Fitting a nanobody to the surface of TsaE

How does a binder grip a surface that offers mostly small side chains? This site on TsaE, a tRNA threonylcarbamoyladenosine biosynthesis protein from Pseudomonadota, is rich in alanine, proline and valine, with a few polar groups among them. A partner has to cover the nonpolar parts while compensating any polar group that it cuts off from water.

Target sequence: MAVVAQYDCFLADEAATLNLGQALAAHLAAPLVVWLEGDLGAGKTTLVRGLLRGLGHHGAVKSPTYALVESYRPPNNSMEINHFDLYRFTHPDEWVDAGLDELFHPEAVCLIEWPQQGGSHVPAADLRLALSHAEPGRQLTLSAHSAHAAACLHPLDLSIWQK

Starting nanobody (VHH): QVQLQESGGGLVQAGGSLRLSCAASAAIFKNYPLGWYRQAPGKERAAAAAALSDDKTWAADSVKGRFTISRDNAKNTVYLQMNSLKPEDTAVYYCAAYLGGGGFNQYWGQGTQVTVSS

Here is the predicted structure of the unmutated complex.
Amino acid sequence: MAVVAQYDCFLADEAATLNLGQALAAHLAAPLVVWLEGDLGAGKTTLVRGLLRGLGHHGAVKSPTYALVESYRPPNNSMEINHFDLYRFTHPDEWVDAGLDELFHPEAVCLIEWPQQGGSHVPAADLRLALSHAEPGRQLTLSAHSAHAAACLHPLDLSIWQK
Amino acid sequence: QVQLQESGGGLVQAGGSLRLSCAASAAIFKNYPLGWYRQAPGKERAAAAAALSDDKTWAADSVKGRFTISRDNAKNTVYLQMNSLKPEDTAVYYCAAYLGGGGFNQYWGQGTQVTVSS
């Protein structure tokens, strides 16, 4: 499916990344597959932390590099949030061996770091969040690949991050 | 067995209106977002409109202000009201249920032809 909608944002610092994640939280709706793209240290996990904070989660949020997935059911929301990190995959079939398909269901929003490591087993993105270096901060591109992902992003006011 | 069924297509003059219907099974309507896609001759299938709920809807820029998506929860039906139709709106219109697991993981209806004459 081609890109249905795309937005570009500039993130001056970690606080901007957290705040954008928090803004996204109000507009995401299950089921949704989100790919988080970018190099180590690009801010992917910081974006997830902001998102979970916006849904009322107050505990620690770290990338589940060894556990592969960490699941959250934040207060005040019926959505299940499944945060994946596939960085340590040595072969895509580890996806099947770990039974990760079971975490994709009508109440789930799945946030996937390093989706390329799972090859064709990883569900295609509804929403791609791509972080890259930009002087003096980070560029974020939000790309919707389905009509319902575009519907999630449509009411989001990104103007403060587009200056 | 029958999951999505479109109806309401046809031939209409430019400036006219049509309402498409997509009747969904109860399981599909309850659990999955529904949307409308269209495929014009020689083009790829493109998203036209989506409804996450009664209050959370979206329409593509090319049809914004002219097409309105709505839901009838009692009938498990989604509608696409198409006003001010133009010849470039000529396409096969598909209802689709997003099953999760990415943009290609959709259950598609069989499609209904809309033809807008000059």
């Amino acid at each position: 499916m081609a890109v249905v909608a795309q937005y570009d944002c500039f993130l001056a610092d970690e606080a901007a990344t957290l705040n954008l994640g928090q803004a996204l939280a109000a507009h995401l709706a299950a089921p949704l597959v989100v790919w988080l793209e970018g190099d180590l240290g690009a801010g992917k996990t910081t974006l997830v932390r902001g998102l979970l904070r916006g849904l009322g989660h107050h505990g620690a949020v770290k990338s589940p590099t060894y556990a592969l997935v960490e699941s959250y059911r934040p207060p005040n929301n019926s959505m299940e949030i499944n945060h994946f990190d596939l960085y340590r995959f040595t072969h895509p079939d580890e996806w099947v061996d770990a039974g990760l398909d079971e975490l994709f269901h009508p109440e789930a929003v799945c946030l996937i770091e390093w989706p390329q490591q799972g090859g064709s087993h990883v569900p295609a993105a509804d929403l791609r969040l791509a972080l890259s270096h930009a002087e003096p901060g980070r560029q974020l591109t939000l790309s919707a690949h389905s009509a319902h992902a575009a519907a999630c992003l449509h009411p989001l006011d990104l103007s403060i991050w587009q200056k | 067995q029958v999951q999505l069924q479109e109806s309401g297509g046809g031939l209409v003059q430019a400036g006219g209106s049509l309402r498409l219907s997509c009747a969904a099974s109860a399981a599909i309507f309850k659990n999955y977002p529904l949307g409308w896609y269209r495929q014009a001759p020689g083009k790829e299938r493109a998203a036209a409109a989506a409804a996450l709920s009664d209050d959370k809807t979206w329409a593509a820029d090319s049809v914004k202000g002219r097409f309105t998506i709505s839901r009838d929860n009692a009938k498990n039906t989604v509608y696409l009201q198409m006003n001010s139709l133009k010849p470039e709106d000529t396409a096969v219109y598909y209802c689709a249920a997003y099953l999760g697991g990415g943009g290609f993981n959709q259950y598609w209806g069989q499609g209904t032809q809309v033809t807008v004459s000059s």

Structures and binding changes alike come from a prediction model and its scoring, not from laboratory measurement. Each variant is made from, and compared with, the working design, meaning the best one so far. Residues are numbered sequentially along each chain, without an antibody numbering scheme. CDR1, CDR2 and CDR3 are the binder's variable loops.

1. Problem: What does the swap Q106E in the binder's CDR3 do? Solution: The variant is predicted to bind more weakly than the start, which remains the working design. An amide becomes a negatively charged carboxylate, but neither design is placed reliably on the target, so contacts cannot explain the difference.

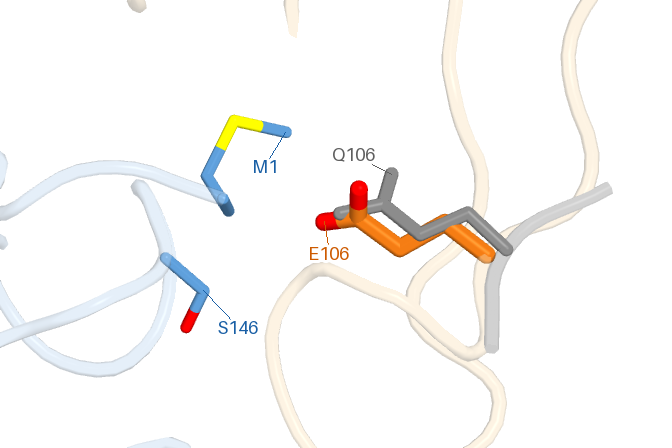
Q106E is shown near target M1 and S146, with the old side chain gray, the new one orange and target residues blue. These views use one predicted model apiece and draw its polar contacts as dashes; some don't hold up in repeat predictions, and the text doesn't count them.

2. Problem: How does L52V in CDR2 fare? Solution: It is predicted to bind more tightly and becomes the working design. The binder had no dependable placement with leucine, but now settles with V52 against target A151 and C152. The shorter nonpolar side chain may let it approach this helix more closely.

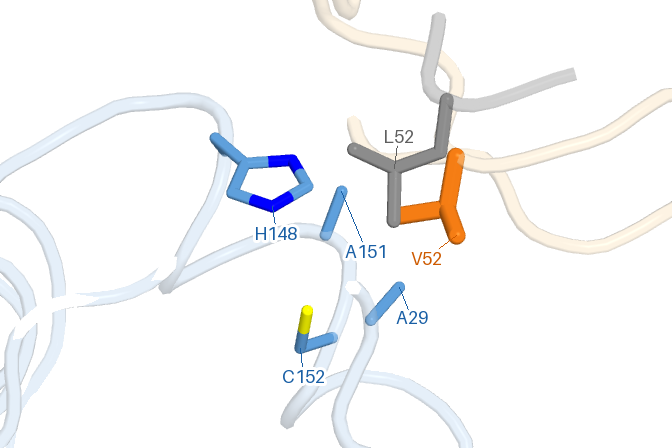
L52V is shown with target A29, H148, A151 and C152.

3. Problem: What follows from W58G in CDR2? Solution: The variant is inferior by the score. The tryptophan lies across target V4, A147, A150, A151 and H154, and with glycine the binder's position becomes uncertain. A broad ring probably covers these mostly small residues in a way that bare backbone cannot.

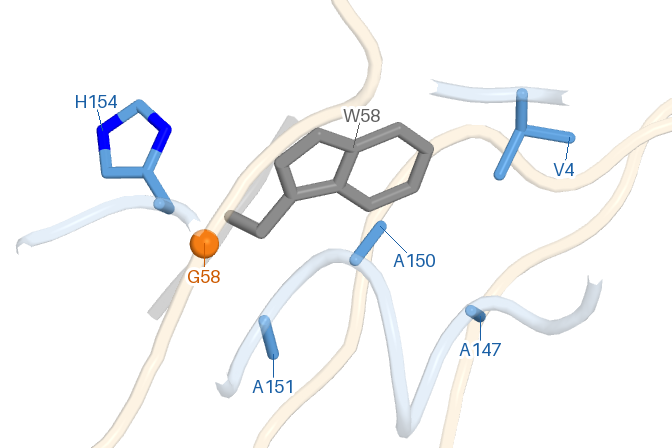
W58G is shown with target V4, A147, A150, A151 and H154.

4. Problem: What is the effect of Y98W in CDR3? Solution: Binding is predicted to be weaker. The tyrosine rests against target P31, D126 and H148 and hydrogen-bonds to D126, whereas the variant has no reliable placement. Tryptophan lacks the hydroxyl and may be too wide for this partly polar spot.

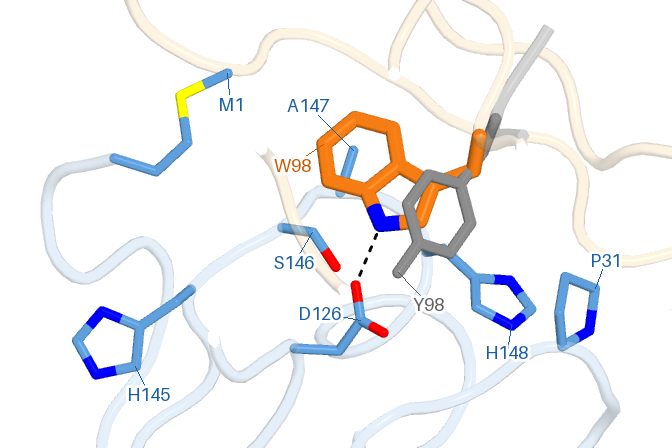
Y98W appears among target residues including P31, D126 and H148.

5. Problem: How does G102D in CDR3 compare? Solution: It is inferior by the score. The glycine only grazes target V33, A124 and D126, and with aspartate the model finds no convincing arrangement. Repulsion from the negative charge of target D126 is a plausible cause.

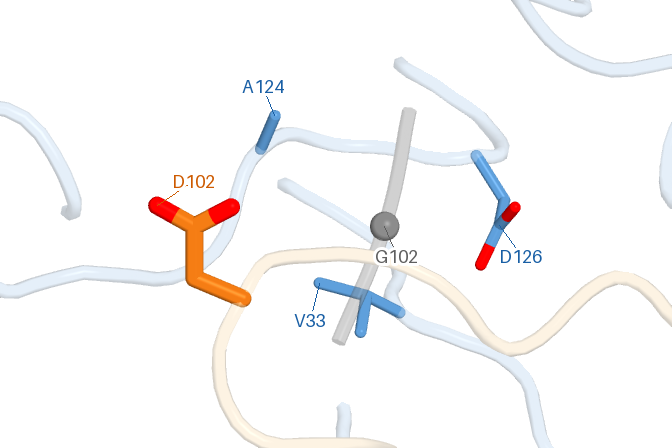
G102D is laid onto the earlier design's pose, beside target V33, A124 and D126.

6. Problem: What does T57Y in CDR2 do? Solution: The variant is about level by the score, so the working design keeps threonine. Either side chain only brushes target H154, suggesting that the ring finds little to cover. Binder V52 gains contact with target H148, without evident benefit.

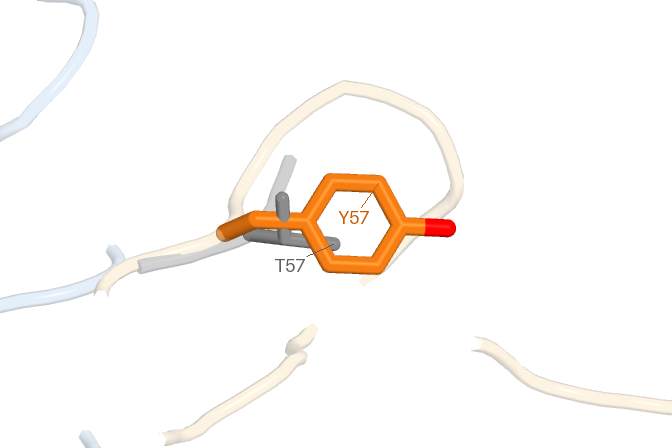
T57Y is shown with no target residue close enough to draw.

7. Problem: What happens with G101E in CDR3? Solution: It is predicted to bind more weakly. The glycine skims target V33, P123 and A124, while glutamate leaves the binding arrangement in doubt. These nonpolar side chains offer a charge no partner, and the loop may also need glycine's flexibility.

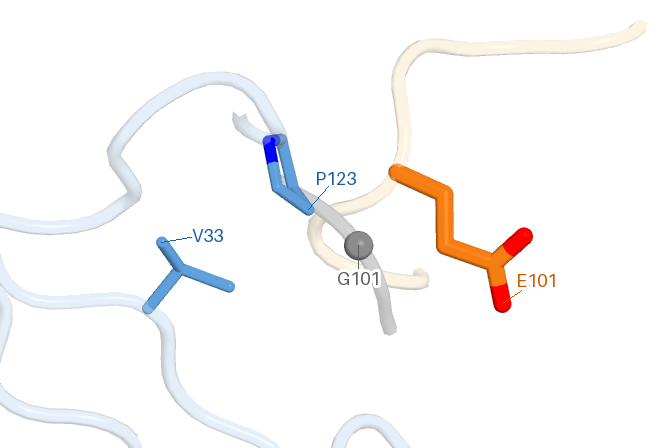
G101E is shown with target V33 and P123.

8. Problem: How does P33I in CDR1 fare? Solution: The variant is far inferior by the score. The binder's proline nestles against target P31 and H148, and no trustworthy fit emerges with isoleucine. A branched side chain may crowd the contact, and it gives up proline's restraint on the backbone.

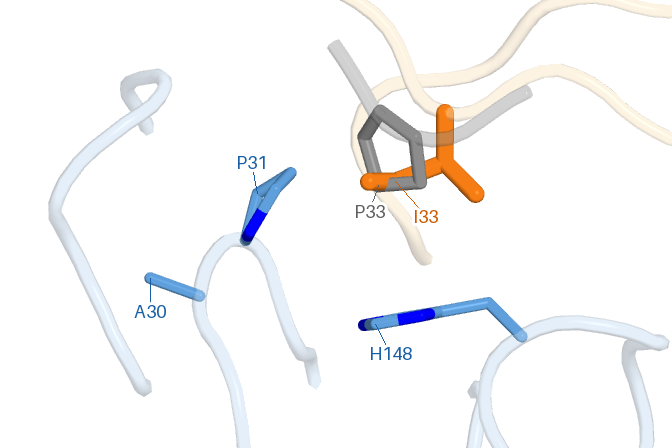
P33I is shown with target A30, P31 and H148.

9. Problem: What comes of K56F in CDR2? Solution: Predicted binding weakens. The lysine donates a hydrogen bond to the backbone of target A26, and the variant cannot be placed with confidence. A phenyl ring cannot make that bond and may suit this position less well than a flexible, charged chain.

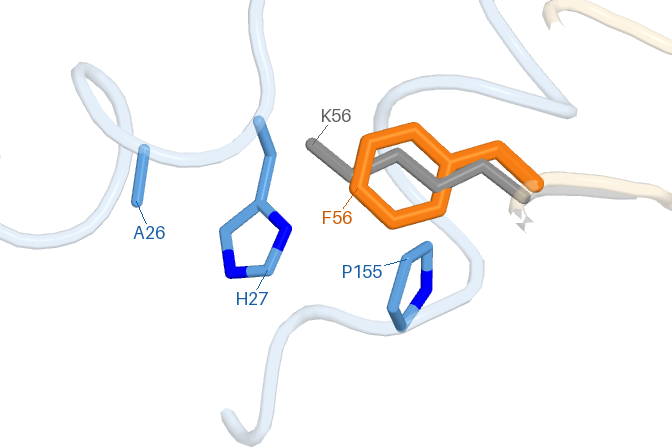
K56F is shown with target A26, H27 and P155.

10. Problem: What does W58R in CDR2 do? Solution: It is predicted to bind far more weakly. Tryptophan's spread over target V4 and the helix from A147 to H154 gives way to an uncertain placement. Since glycine also lost ground, the patch seems to need broad nonpolar cover, and burying arginine's charge may add a further cost.

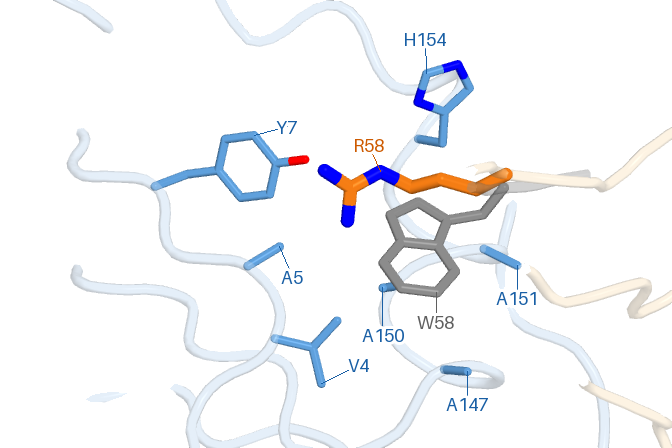
W58R appears among target residues including V4, A147, A150, A151 and H154.

11. Problem: How does P33A in CDR1 compare? Solution: It is inferior by the score. Proline's fit against target P31 and H148 is again replaced by no dependable arrangement. Alanine costs less than isoleucine did, which suggests that small size helps but cannot replace the ring's shape and rigidity.

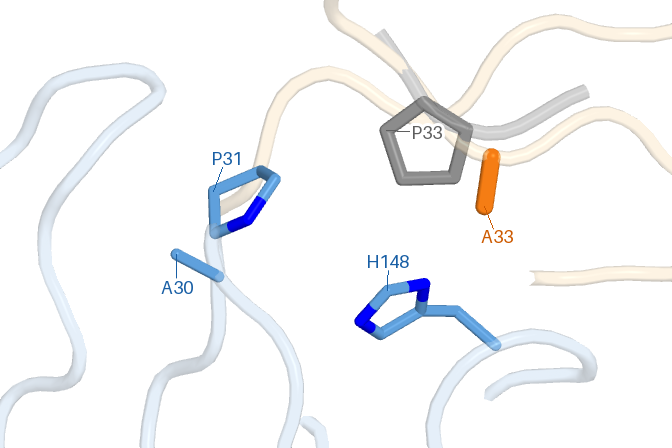
P33A is shown with target A30, P31 and H148.

12. Problem: What is the effect of P33R in CDR1? Solution: The variant is predicted to bind much more weakly, so proline stays. With a long, charged chain replacing the ring that met target P31 and H148, the binder has no settled position. All three swaps here are consistent with a tight space suited to proline.

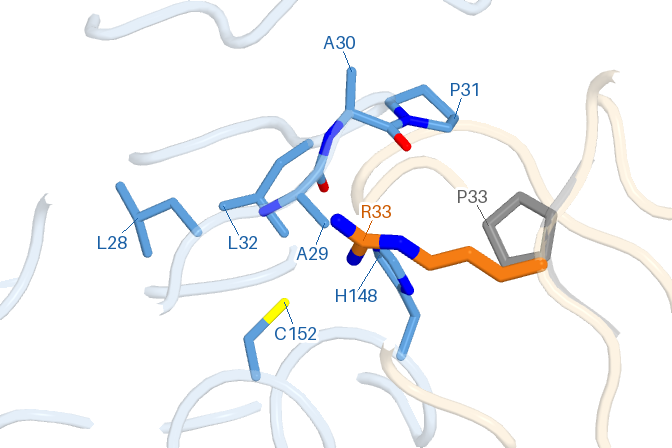
P33R is laid onto the earlier design's pose, near target residues including A30, P31, H148 and C152.

13. Problem: What happens with G102L in CDR3? Solution: It is superior by the score and joins L52V in the working design. Glycine lightly touched target V33, A124 and D126, yet leucine makes no consistent target contact. Elsewhere, binder N31 gains contact with target P106. Binder K56 loses its hydrogen bond to target A26, binder Y98 leaves target P31, and binder F104 leaves target M1. These contacts do not explain the gain, although a change in loop shape might.

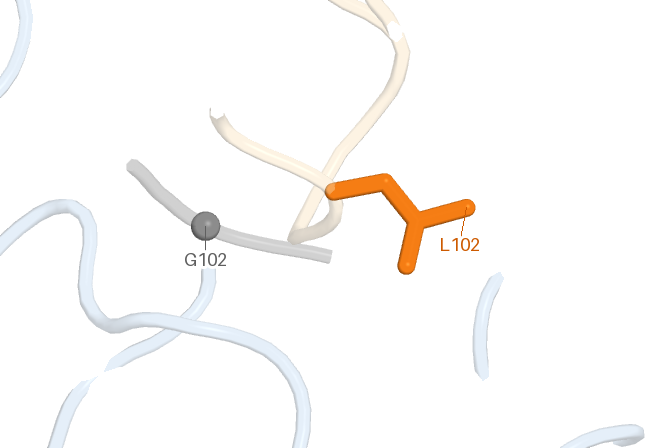
G102L is shown with the old binder laid onto the new pose and no target residue near enough to draw.

14. Problem: How does Y98H in CDR3 fare? Solution: It is predicted to bind far more tightly and is carried forward. Like tyrosine, histidine lies against target D126 and H148 and hydrogen-bonds to D126, but it also restores contact with target P31 and hydrogen-bonds to its backbone. Binder N105 now meets target A124 and bonds to its backbone, while framework W108 reaches target M1. A compact ring with two nitrogens probably serves the polar partners here while seating the loop closer than tyrosine or tryptophan allows.

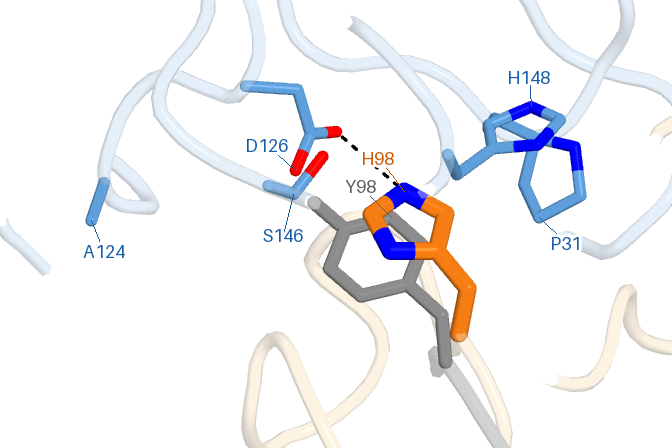
Y98H is shown with target P31, A124, D126, S146 and H148.

15. Problem: What follows from N31Y in CDR1? Solution: Predicted binding is essentially unchanged, and asparagine is retained. Both side chains lean on target P106. The larger ring finds no additional partner, which may be why it brings no advantage.

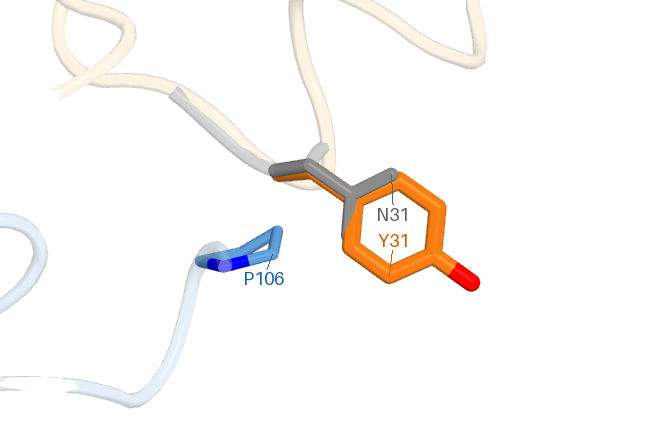
N31Y is shown with target P106.

16. Problem: What does Q106Y in CDR3 do? Solution: The variant is inferior by the score. Glutamine grazes target S146, and tyrosine makes only glancing contact with target H145 and S146. Meanwhile binder N105 loses its packing against target A124, so the ring may disturb its neighbour while adding little itself.

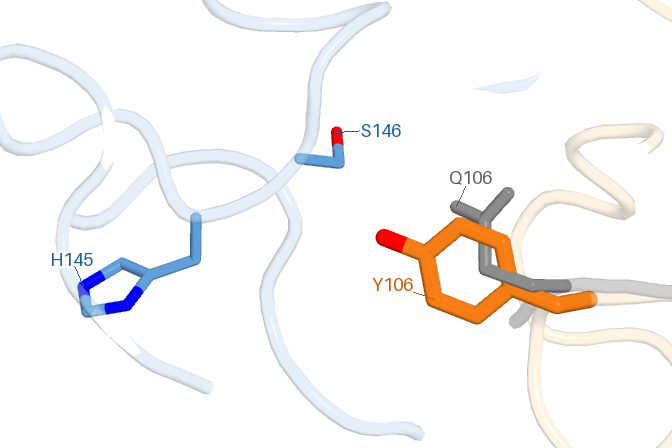
Q106Y is shown with target H145 and S146.

17. Problem: How does G100Y in CDR3 compare? Solution: It is predicted to bind far more weakly. Glycine only brushes target P31, V33, F104 and D126. Tyrosine presses against target P31, L32, V33 and F104 and hydrogen-bonds to the P31 backbone and to D126. The richer contacts do not account for the loss. The ring may strain the loop or compete with binder H98, which uses the same hydrogen-bond partners.

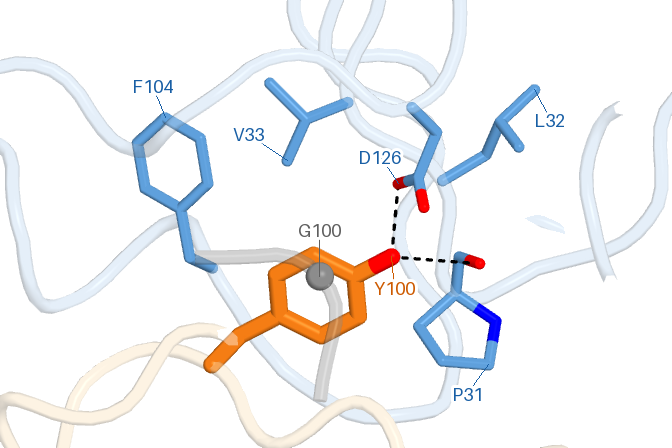
G100Y is shown with the old binder laid onto the new pose, beside target P31, L32, V33, F104 and D126.

18. Problem: What comes of N105I in CDR3? Solution: The variant is far inferior by the score and is set aside. Both side chains sit against target A124, but only asparagine hydrogen-bonds to its backbone. Isoleucine probably covers that polar group without satisfying it.

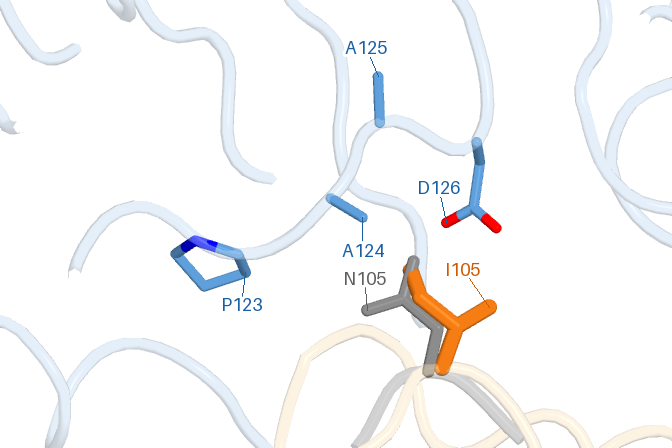
N105I is shown with target P123, A124, A125 and D126.

The best design overall is L52V+Y98H+G102L. It is predicted to bind far more tightly than the start, and its interface is modelled with confidence.

Final sequence: QVQLQESGGGLVQAGGSLRLSCAASAAIFKNYPLGWYRQAPGKERAAAAAAVSDDKTWAADSVKGRFTISRDNAKNTVYLQMNSLKPEDTAVYYCAAHLGGLGFNQYWGQGTQVTVSS

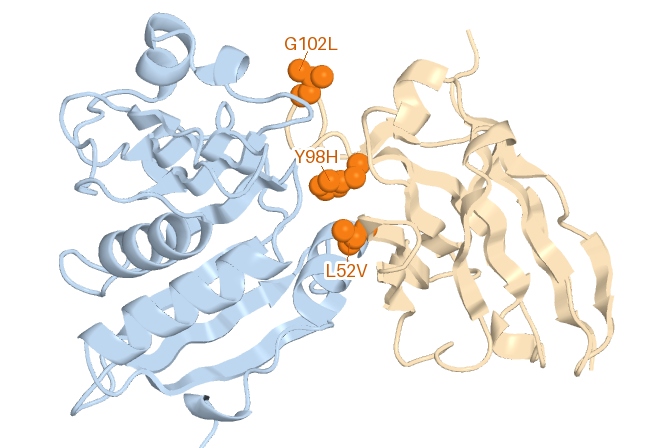
The whole final complex is shown with the target pale blue, the binder pale orange and the side chains of L52V+Y98H+G102L as orange spheres.

For this target, the predictions favor close nonpolar cover of the helix from A147 to H154. On the binder, that means a broad aromatic ring at W58 and a short branched side chain at V52, with the compact, rigid P33 against target P31 and H148. Binder Y37, A47 and A50 also meet target A147, Y37 with a hydrogen bond to its backbone, and binder W108 covers target M1, though none of these was varied.

Beside that patch, the predictions favor modestly sized polar side chains with well-placed hydrogen bonds: binder H98 to target D126 and the P31 backbone, and binder N105 to the backbone of target A124. Leucine is preferred at binder position 102 for reasons that remain unclear, while positions 31 and 57 accept tyrosine without gain.

The predictions argue against acidic residues at binder positions 101, 102 and 106, against replacing P33 or W58, and against trading the amide of N105 for a hydrocarbon. They also disfavor added aromatic bulk at binder positions 56, 98, 100 and 106, even where it touches more of the target.